# Substitutions in a minibinder against cobalt-precorrin-5A hydrolase

The target is cobalt-precorrin-5A hydrolase.

Target sequence: MTDVSTAPTLVVGLGCQRGCPVSTLLALLDQALAAHQIARHEIKALASIDLKRDEPALVELAQQLGLELMYFTSEQLAAYESQLSHQSQIAFERTGCYGVAESAALALAEQLAQGPAKLLIPRQKYAQATLALAGAA

Starting binder sequence: RHNRTVKIRGEAEPFRSLEGEDFWALIYYFKDARGRELASLNIYYPRDRYSLEEAIARSGRRAREVARALA

The predicted pose of the binder on its target:
């Protein structure tokens, strides 16, 4: 029997409060990756919710990392509610999504890998930013 | 997984980052058959390295991949 394993597709989901600086997002990313011994170059893409399309820090982060940035609607992200590590009522009231970073990461990982995704880094929070990382085989 | 038709609408325009660098911003919107938006994709190409035509061609291929994945 042959067992073939491949590296998972790793993606980062992000949330932020209005006006969040790009330096905050980058600091959170570097901290989370270091804690899990993941190099920046292993990240395939970034995701968030469409309501954050006007936040310049998300775009700037994507440009600095050379990564595509995918935005999902709250309806699309709702499919991942049962997979969230926590459900935030405040996030839902503000965005229609119980967990933007986690659900965006899961949605993008499933899209890129065309298969089921798992949270590998559950929601991390630093100042105005949240981050999660998902992988899919 | 969704077994649905996904339609693509794209926009291309110049974009200036917070750091002052100029890009071609390629933005694609993905909608279901009823016209409801499912997702959007932003891709940025430095204007000193890519023409608009190159940016459209590259991003268009990527957008079609995304649409297939959302279908």
């Amino acid at each position: 029997m042959t067992d073939v394993s491949t590296a998972p597709t790793l993606v980062v989901g992000l949330g932020c409060q209005r006006g969040c600086p790009v330096s905050t997002l980058l600091a959170l990313l570097d901290q989370a990756l270091a804690a899990h011994q993941i190099a920046r170059h292993e990240i395939k893409a970034l995701a968030s919710i469409d309501l954050k399309r006007d936040e310049p820090a998300l775009v700037e982060l994507a440009q600095q990392l050379g990564l595509e940035l995918m935005y999902f609607t709250s309806e699309q992200l709702a499919a991942y509610e049962s997979q969230l590590s926590h459900q935030s009522q405040i996030a839902f009231e503000r965005t229609g999504c119980y967990g933007v970073a986690e659900s965006a990461a899961l949605a993008l990982a499933e899209q890129l890998a065309q298969g089921p995704a798992k949270l590998l880094i559950p929601r991390q929070k630093y100042a105005q930013a949240t981050l999660a990382l998902a992988g899919a085989a | 997984r969704h077994n649905r038709t996904v339609k693509i609408r794209g926009e291309a325009e110049p974009f200036r980052s917070l750091e002052g660098e100029d890009f071609w911003a390629l933005i694609y919107y993905f909608k279901d058959a009823r016209g409801r938006e499912l997702a959007s994709l932003n891709i940025y190409y430095p204007r000193d390295r890519y023409s608009l035509e190159e940016a459209i061609a590259r991003s268009g291929r990527r957008a079609r991949e995304v649409a297939r994945a959302l279908a």

Every complex described here is a computed model, and every binding outcome is a prediction rather than a measurement.

## K31D

The first candidate reverses the charge of K31, a residue on the binder's second strand with no consistent target contact. For binding to the target, K31D is predicted to be highly detrimental. The binder can no longer be placed reliably, so contacts cannot explain the loss. The starting design remains the incumbent.

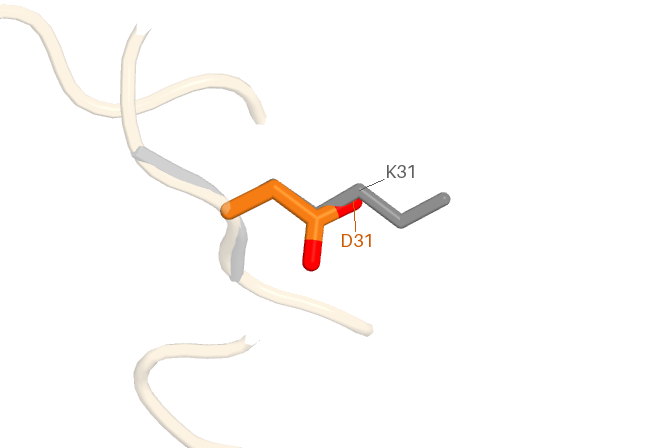
K31D laid onto the earlier pose, with the old side chain gray and the new one orange; target residues, blue in close-ups, are too distant to appear. Throughout, dashed lines are the polar contacts of just the one model drawn; the description keeps to bonds found in a majority of the models.

## L41M

L41, on the binder's third strand, rests against target E68 and M70. If L41M is applied to the binder, binding is expected to go down. The modeled placement becomes uncertain. Methionine is still hydrophobic, so the site may prefer leucine's branched, less flexible shape.

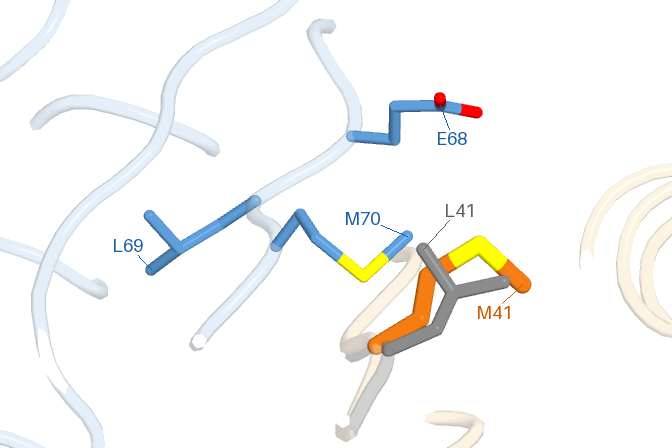
L41M with target E68, L69 and M70.

## L41E

This candidate swaps the same leucine, beside target E68 and M70, for glutamate. L41E makes predicted binding much weaker. Again no dependable pose emerges. A carboxylate here would probably sacrifice hydrophobic packing and also repel target E68, which could explain why it fares worse than methionine.

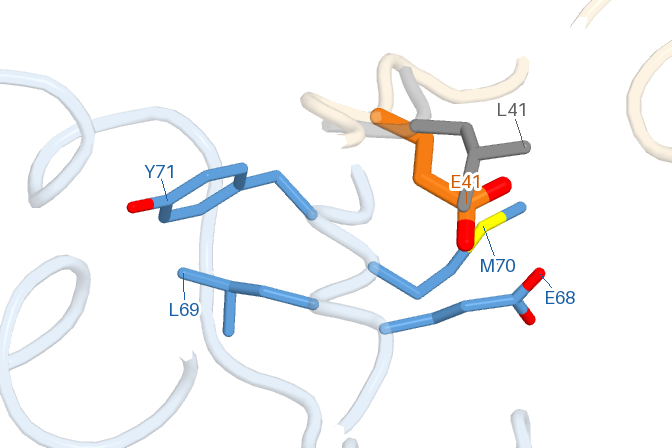
L41E laid onto the earlier pose, with target E68, L69, M70 and Y71.

## S17D

S17, on the binder's first strand, only grazes target Q63. What is modeled in this case is S17D, and it appears to leave binding essentially unaffected. The aspartate lies against Q63 and hydrogen-bonds to it, but the cost of bringing a negative charge near target E60 may cancel the benefit. Serine stays.

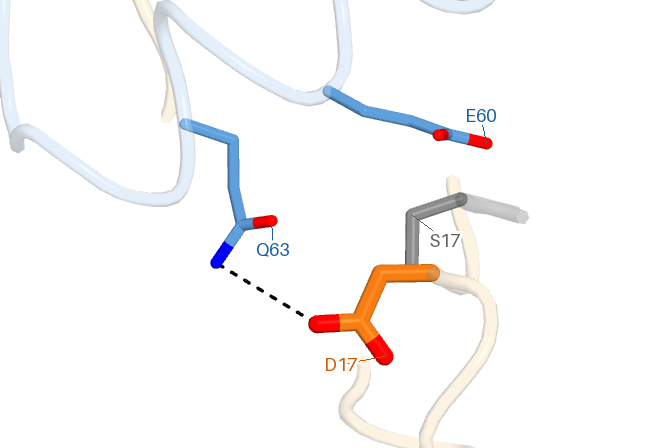
S17D with target E60 and Q63.

## Y44F

Y44, on the binder's third strand, leans on V59 and Q63 in a target helix. Incorporating Y44F is predicted to boost affinity greatly, and this candidate becomes the incumbent.

The phenylalanine keeps those contacts and adds target A62. Since only the hydroxyl is removed, the likely reason is that this patch suits a nonpolar group. A partly buried hydroxyl gives up its hydrogen bonds to water, which is costly unless the protein supplies a replacement.

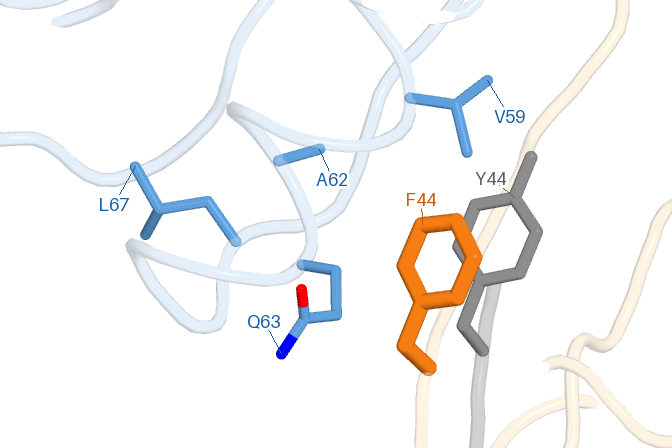
Y44F with target V59, A62, Q63 and L67.

## E37T

E37, in the binder loop before the third strand, forms a salt bridge with target R53 and touches target T73. It seems from the model that E37T, when placed in the incumbent, is unfavorable to binding. Threonine merely brushes T73, and binder A39 loses its packing against target F72. A short, neutral side chain cannot replace the salt bridge, which plausibly accounts for the decline.

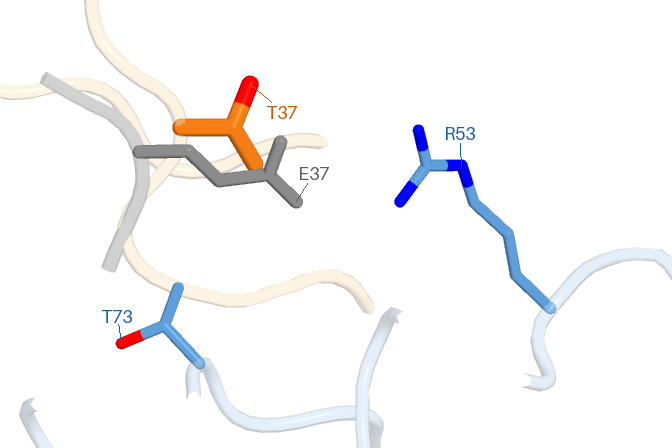
E37T with target R53 and T73.

## N42R

N42, on the binder's third strand, pairs backbone to backbone with target L69. For binding to the target, N42R is predicted to be beneficial, and it joins Y44F in the incumbent.

Arginine preserves the pairing, lies against target V59, and hydrogen-bonds to target Y71 and the backbone of target R53. Binder I27 also comes into contact with R53. The longer reach may help, but so may simply replacing asparagine, which is a relatively poor strand former.

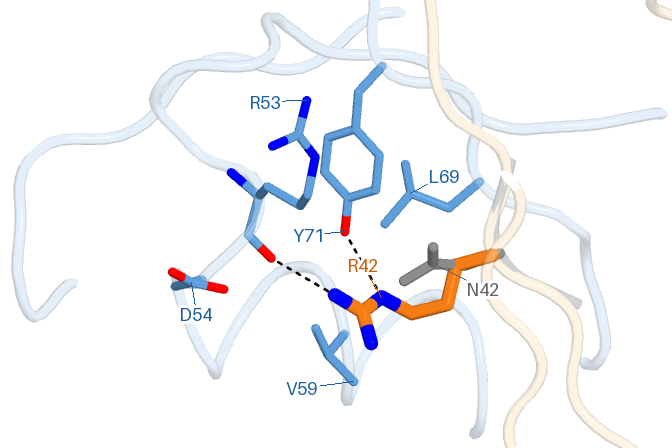
N42R with target R53, D54, V59, L69 and Y71.

## A39W

In the incumbent, A39 on the third strand makes only glancing contact with target M70, Y71 and F72. If A39W is applied to the binder, binding is expected to drop sharply. Tryptophan does press against target F72 and Q76, and binder R42 gains a salt bridge to target D54, so the contacts do not explain the drop. Perhaps the large ring strains the close approach of the paired strands.

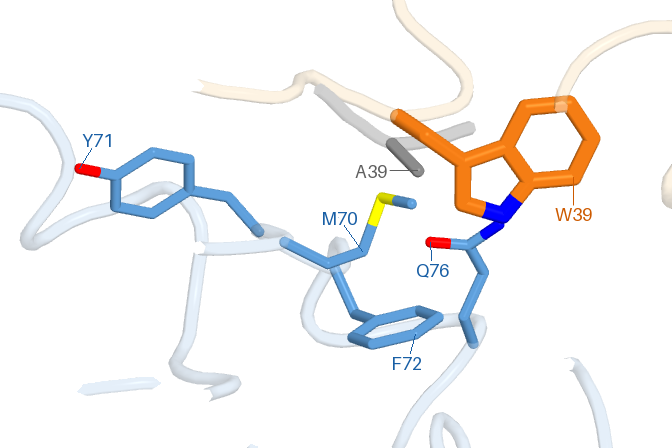
A39W with target M70, Y71, F72 and Q76.

## S17M

Binder S17 now sits at the fringe of target E60 and Q63. S17M makes modeled binding far weaker. Methionine finds no lasting partner, while binder F15 loses target V59 and Q63 and binder L18 loses target E60. Along the third strand, L38 gains contact with target T73 and Q76, and R42 settles against target Y71. Those gains apparently cannot offset the first strand's lost hold on the helix.

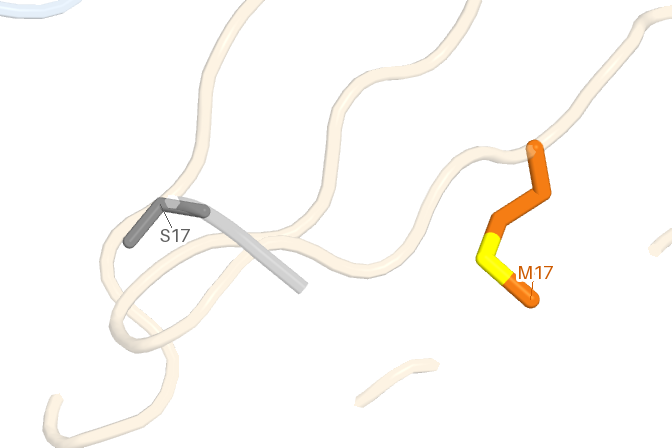
S17M with the old binder laid onto the new pose and no target residue near enough to draw.

## S17D with N42R/Y44F

Aspartate again replaces binder S17, which skims target E60 and Q63, this time with R42 and F44 present. Modeled in this setting, S17D appears to impair binding severely.

As before, it touches and hydrogen-bonds to Q63. Salt bridges also appear from binder R36 to target E75 and from binder R42 to target D54. None of this explains the loss. Repulsion from E60 might matter more in this background, but the safer lesson is that a neutral result need not transfer between designs.

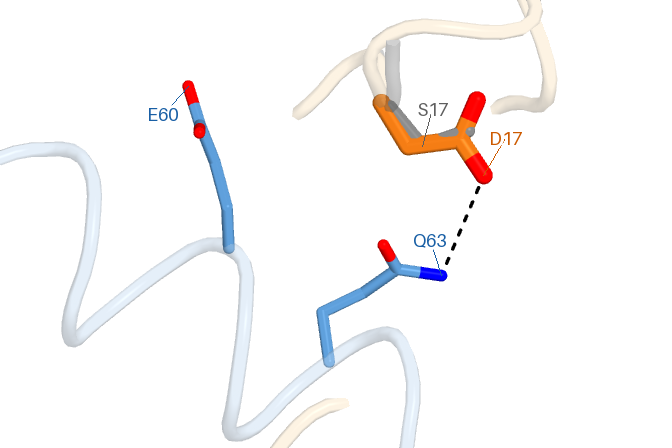
S17D in the N42R/Y44F binder, with target E60 and Q63.

## R42T

Binder R42 reaches target R53, V59 and Y71 while its backbone pairs with target L69. Incorporating R42T is not expected to alter affinity appreciably, so arginine stays.

Threonine retains only the backbone pairing. Binder I27 loses target R53, but binder L38 engages target T73 and Q76, and binder R4 hydrogen-bonds to Q76. Arginine's side-chain contacts therefore look dispensable. Both residues suit strands better than asparagine does, which may be the more important property.

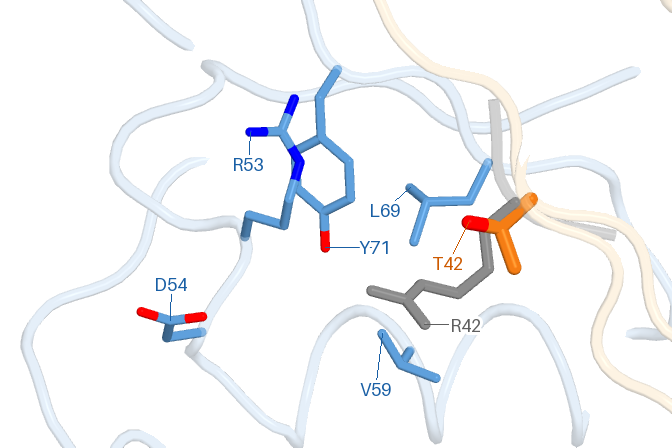
R42T with target R53, D54, V59, L69 and Y71.

## R1F/L38H

This candidate changes the binder's terminal R1, which has no stable contact in the incumbent, and third-strand L38, which lightly touches target F72, T73 and Q76. The pair seems unfavorable to predicted binding.

F1 stays unengaged, while H38 hydrogen-bonds to Q76 and pairs with the T73 backbone. Binder F30 gains target M70, but binder E37 and R62 lose their packing against target T73 and E68, respectively. Neither substitution can be blamed individually.

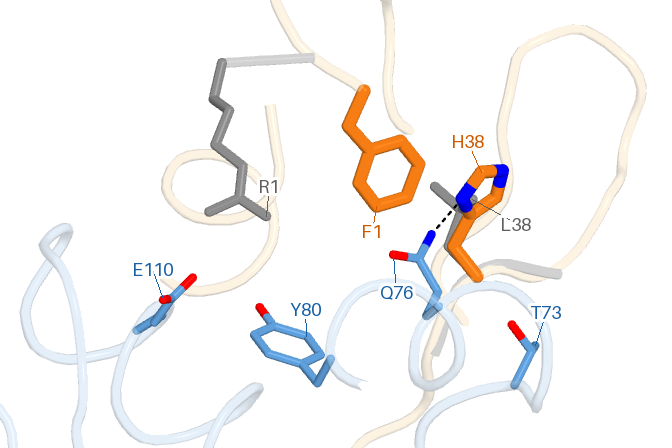
R1F/L38H with target T73, Q76, Y80 and E110.

## R16K/L70S

R16, on the binder's first strand, has no regular target partner, and L70, on its helix, just reaches target M70, Q76 and Q111. For binding to the target, R16K/L70S is computed to be detrimental. K16 remains out of contact, and S70 hydrogen-bonds to Q111. Losing leucine's hydrophobic bulk and helix preference may outweigh that bond, although an effect of R16K cannot be excluded.

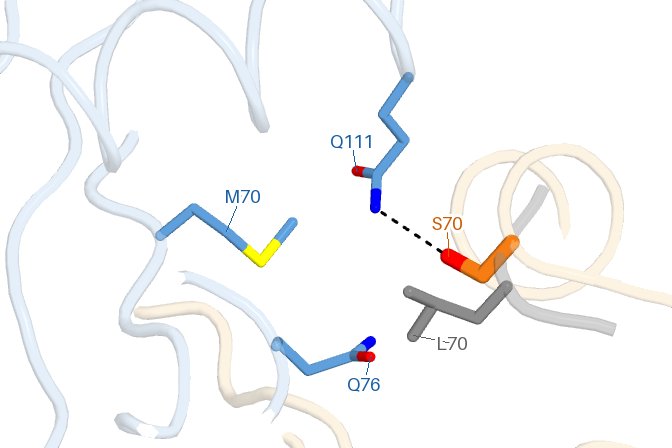
L70S with target M70, Q76 and Q111.

## I27W

I27, on the binder's second strand, lies against target R53. If I27W is applied, predicted binding falls steeply. Tryptophan makes no persistent target contact, binder Y29 and S40 lose their interactions with R53, and binder F44 loses target A62. Binder R42 does gain packing against target Y71, but the bulky ring probably disturbs its neighbors across the sheet.

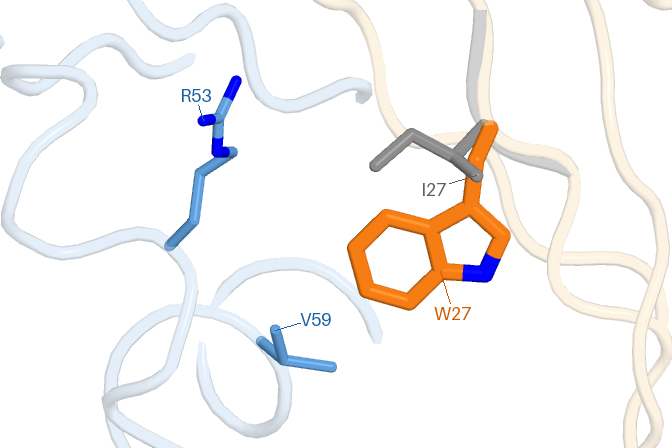
I27W with target R53 and V59.

## S17N/A25L

Binder S17 has only marginal contact with target E60 and Q63, and A25, on the binder's second strand, has no steady partner on the target. S17N/A25L makes predicted binding stronger, and both substitutions enter the incumbent.

N17 rests on Q63 and hydrogen-bonds to it, as aspartate does, but without the charge. L25 stays off the target and might improve packing within the binder. Binder L38 gains backbone pairing with target T73 and contact with target Q76, and binder R42 packs against target L69. Binder I27 and Y29 lose target R53, while binder E37 is no longer close to the like charge of target D50. The credit belongs to the pair, since neither is tested alone.

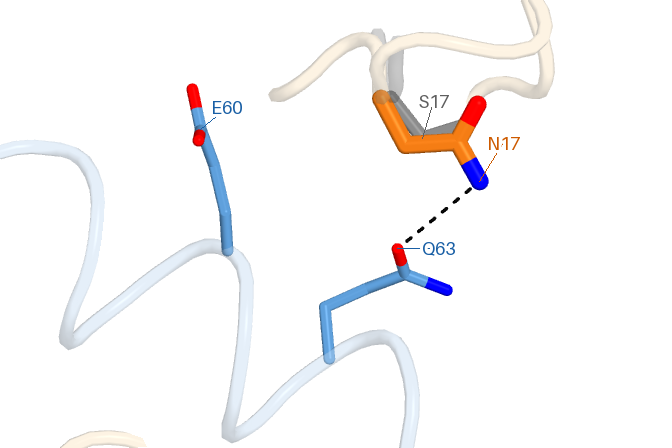
S17N with target E60 and Q63.

## F23Y

F23, on the binder's second strand, touches target Q63. The substitution modeled here is F23Y, and it appears to leave binding about where it was. Tyrosine keeps the contact and adds a hydrogen bond to Q63, which may be worth little more than the bonds to water it replaces. The incumbent stands.

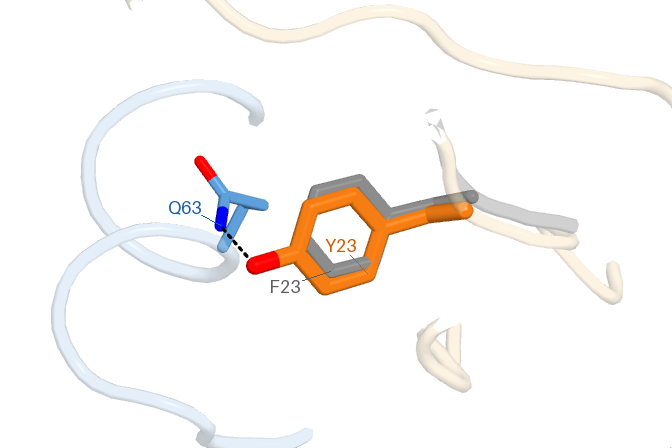
F23Y with target Q63.

## L18K

L18, in the binder loop after the first strand, sits against target E60. Incorporating L18K is predicted to leave affinity largely unchanged, and leucine is retained. Lysine forms a salt bridge with E60, apparently an even trade for the packing. Exposed charge pairs often contribute little because water competes for both partners.

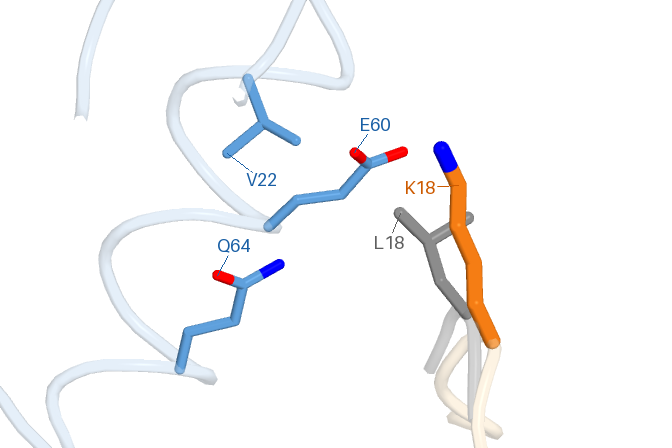
L18K with target V22, E60 and Q64.

## F23M

This candidate replaces the ring of binder F23, next to target Q63, with a flexible chain. It seems that F23M, when placed in the incumbent, is inconsequential for modeled binding, so it is not carried forward. Methionine still covers Q63, suggesting that this contact does not require an aromatic residue.

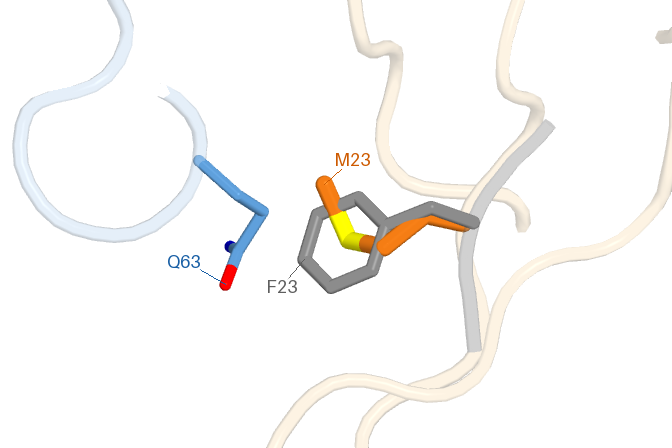
F23M with target Q63.

## F44L

Binder F44 covers target V59, A62 and Q63. For binding to the target, F44L is predicted to be roughly neutral, and phenylalanine stays. Leucine reaches the same residues. Taken with the tyrosine result, this suggests that nonpolar character matters more here than the ring does.

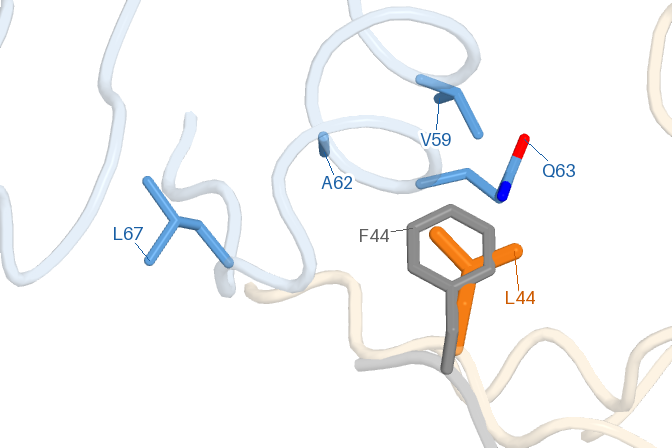
F44L with target V59, A62, Q63 and L67.

## S17N/A25L/N42R/Y44F

The best design overall carries S17N/A25L/N42R/Y44F. It is predicted to bind far better than the starting binder, and its interface is modeled with confidence.

Final binder sequence: RHNRTVKIRGEAEPFRNLEGEDFWLLIYYFKDARGRELASLRIFYPRDRYSLEEAIARSGRRAREVARALA

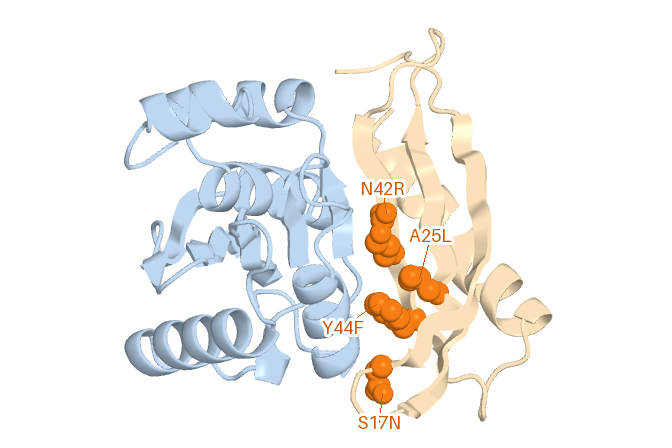
The whole final complex, with the target pale blue, the binder pale orange and side chains that differ from the start as orange spheres.

## What the predictions favor

The models favor a binder whose third strand pairs with the target's backbone, with binder positions 38, 40 and 42 facing target T73, Y71 and L69. Along that strand they prefer small alanine at 39 and leucine at 41, the latter against target E68 and M70. Arginine or threonine serves at 42. Just before the strand, glutamate at 37 complements target R53, while the binder's helix adds contacts from R62, V66 and A69 to target E68, M70 and Q111.

Against the target helix bearing V59, A62 and Q63, the clearest preference is for nonpolar phenylalanine or leucine at binder position 44, with F15 covering the same patch. Neutral asparagine at 17 is favored together with leucine at 25. Position 23 accepts phenylalanine, tyrosine or methionine, and 18 accepts leucine or lysine.

In the binder, the predictions argue against tyrosine at 44, tryptophan at 27 or 39, methionine or glutamate at 41, threonine at 37 and aspartate at 31. With R42 and F44 present, methionine and aspartate at 17 are also poor choices. An added hydrogen bond or salt bridge does not reliably improve predicted binding, so the safer priorities are to preserve the strand pairing and keep the side chain facing target V59 and A62 nonpolar.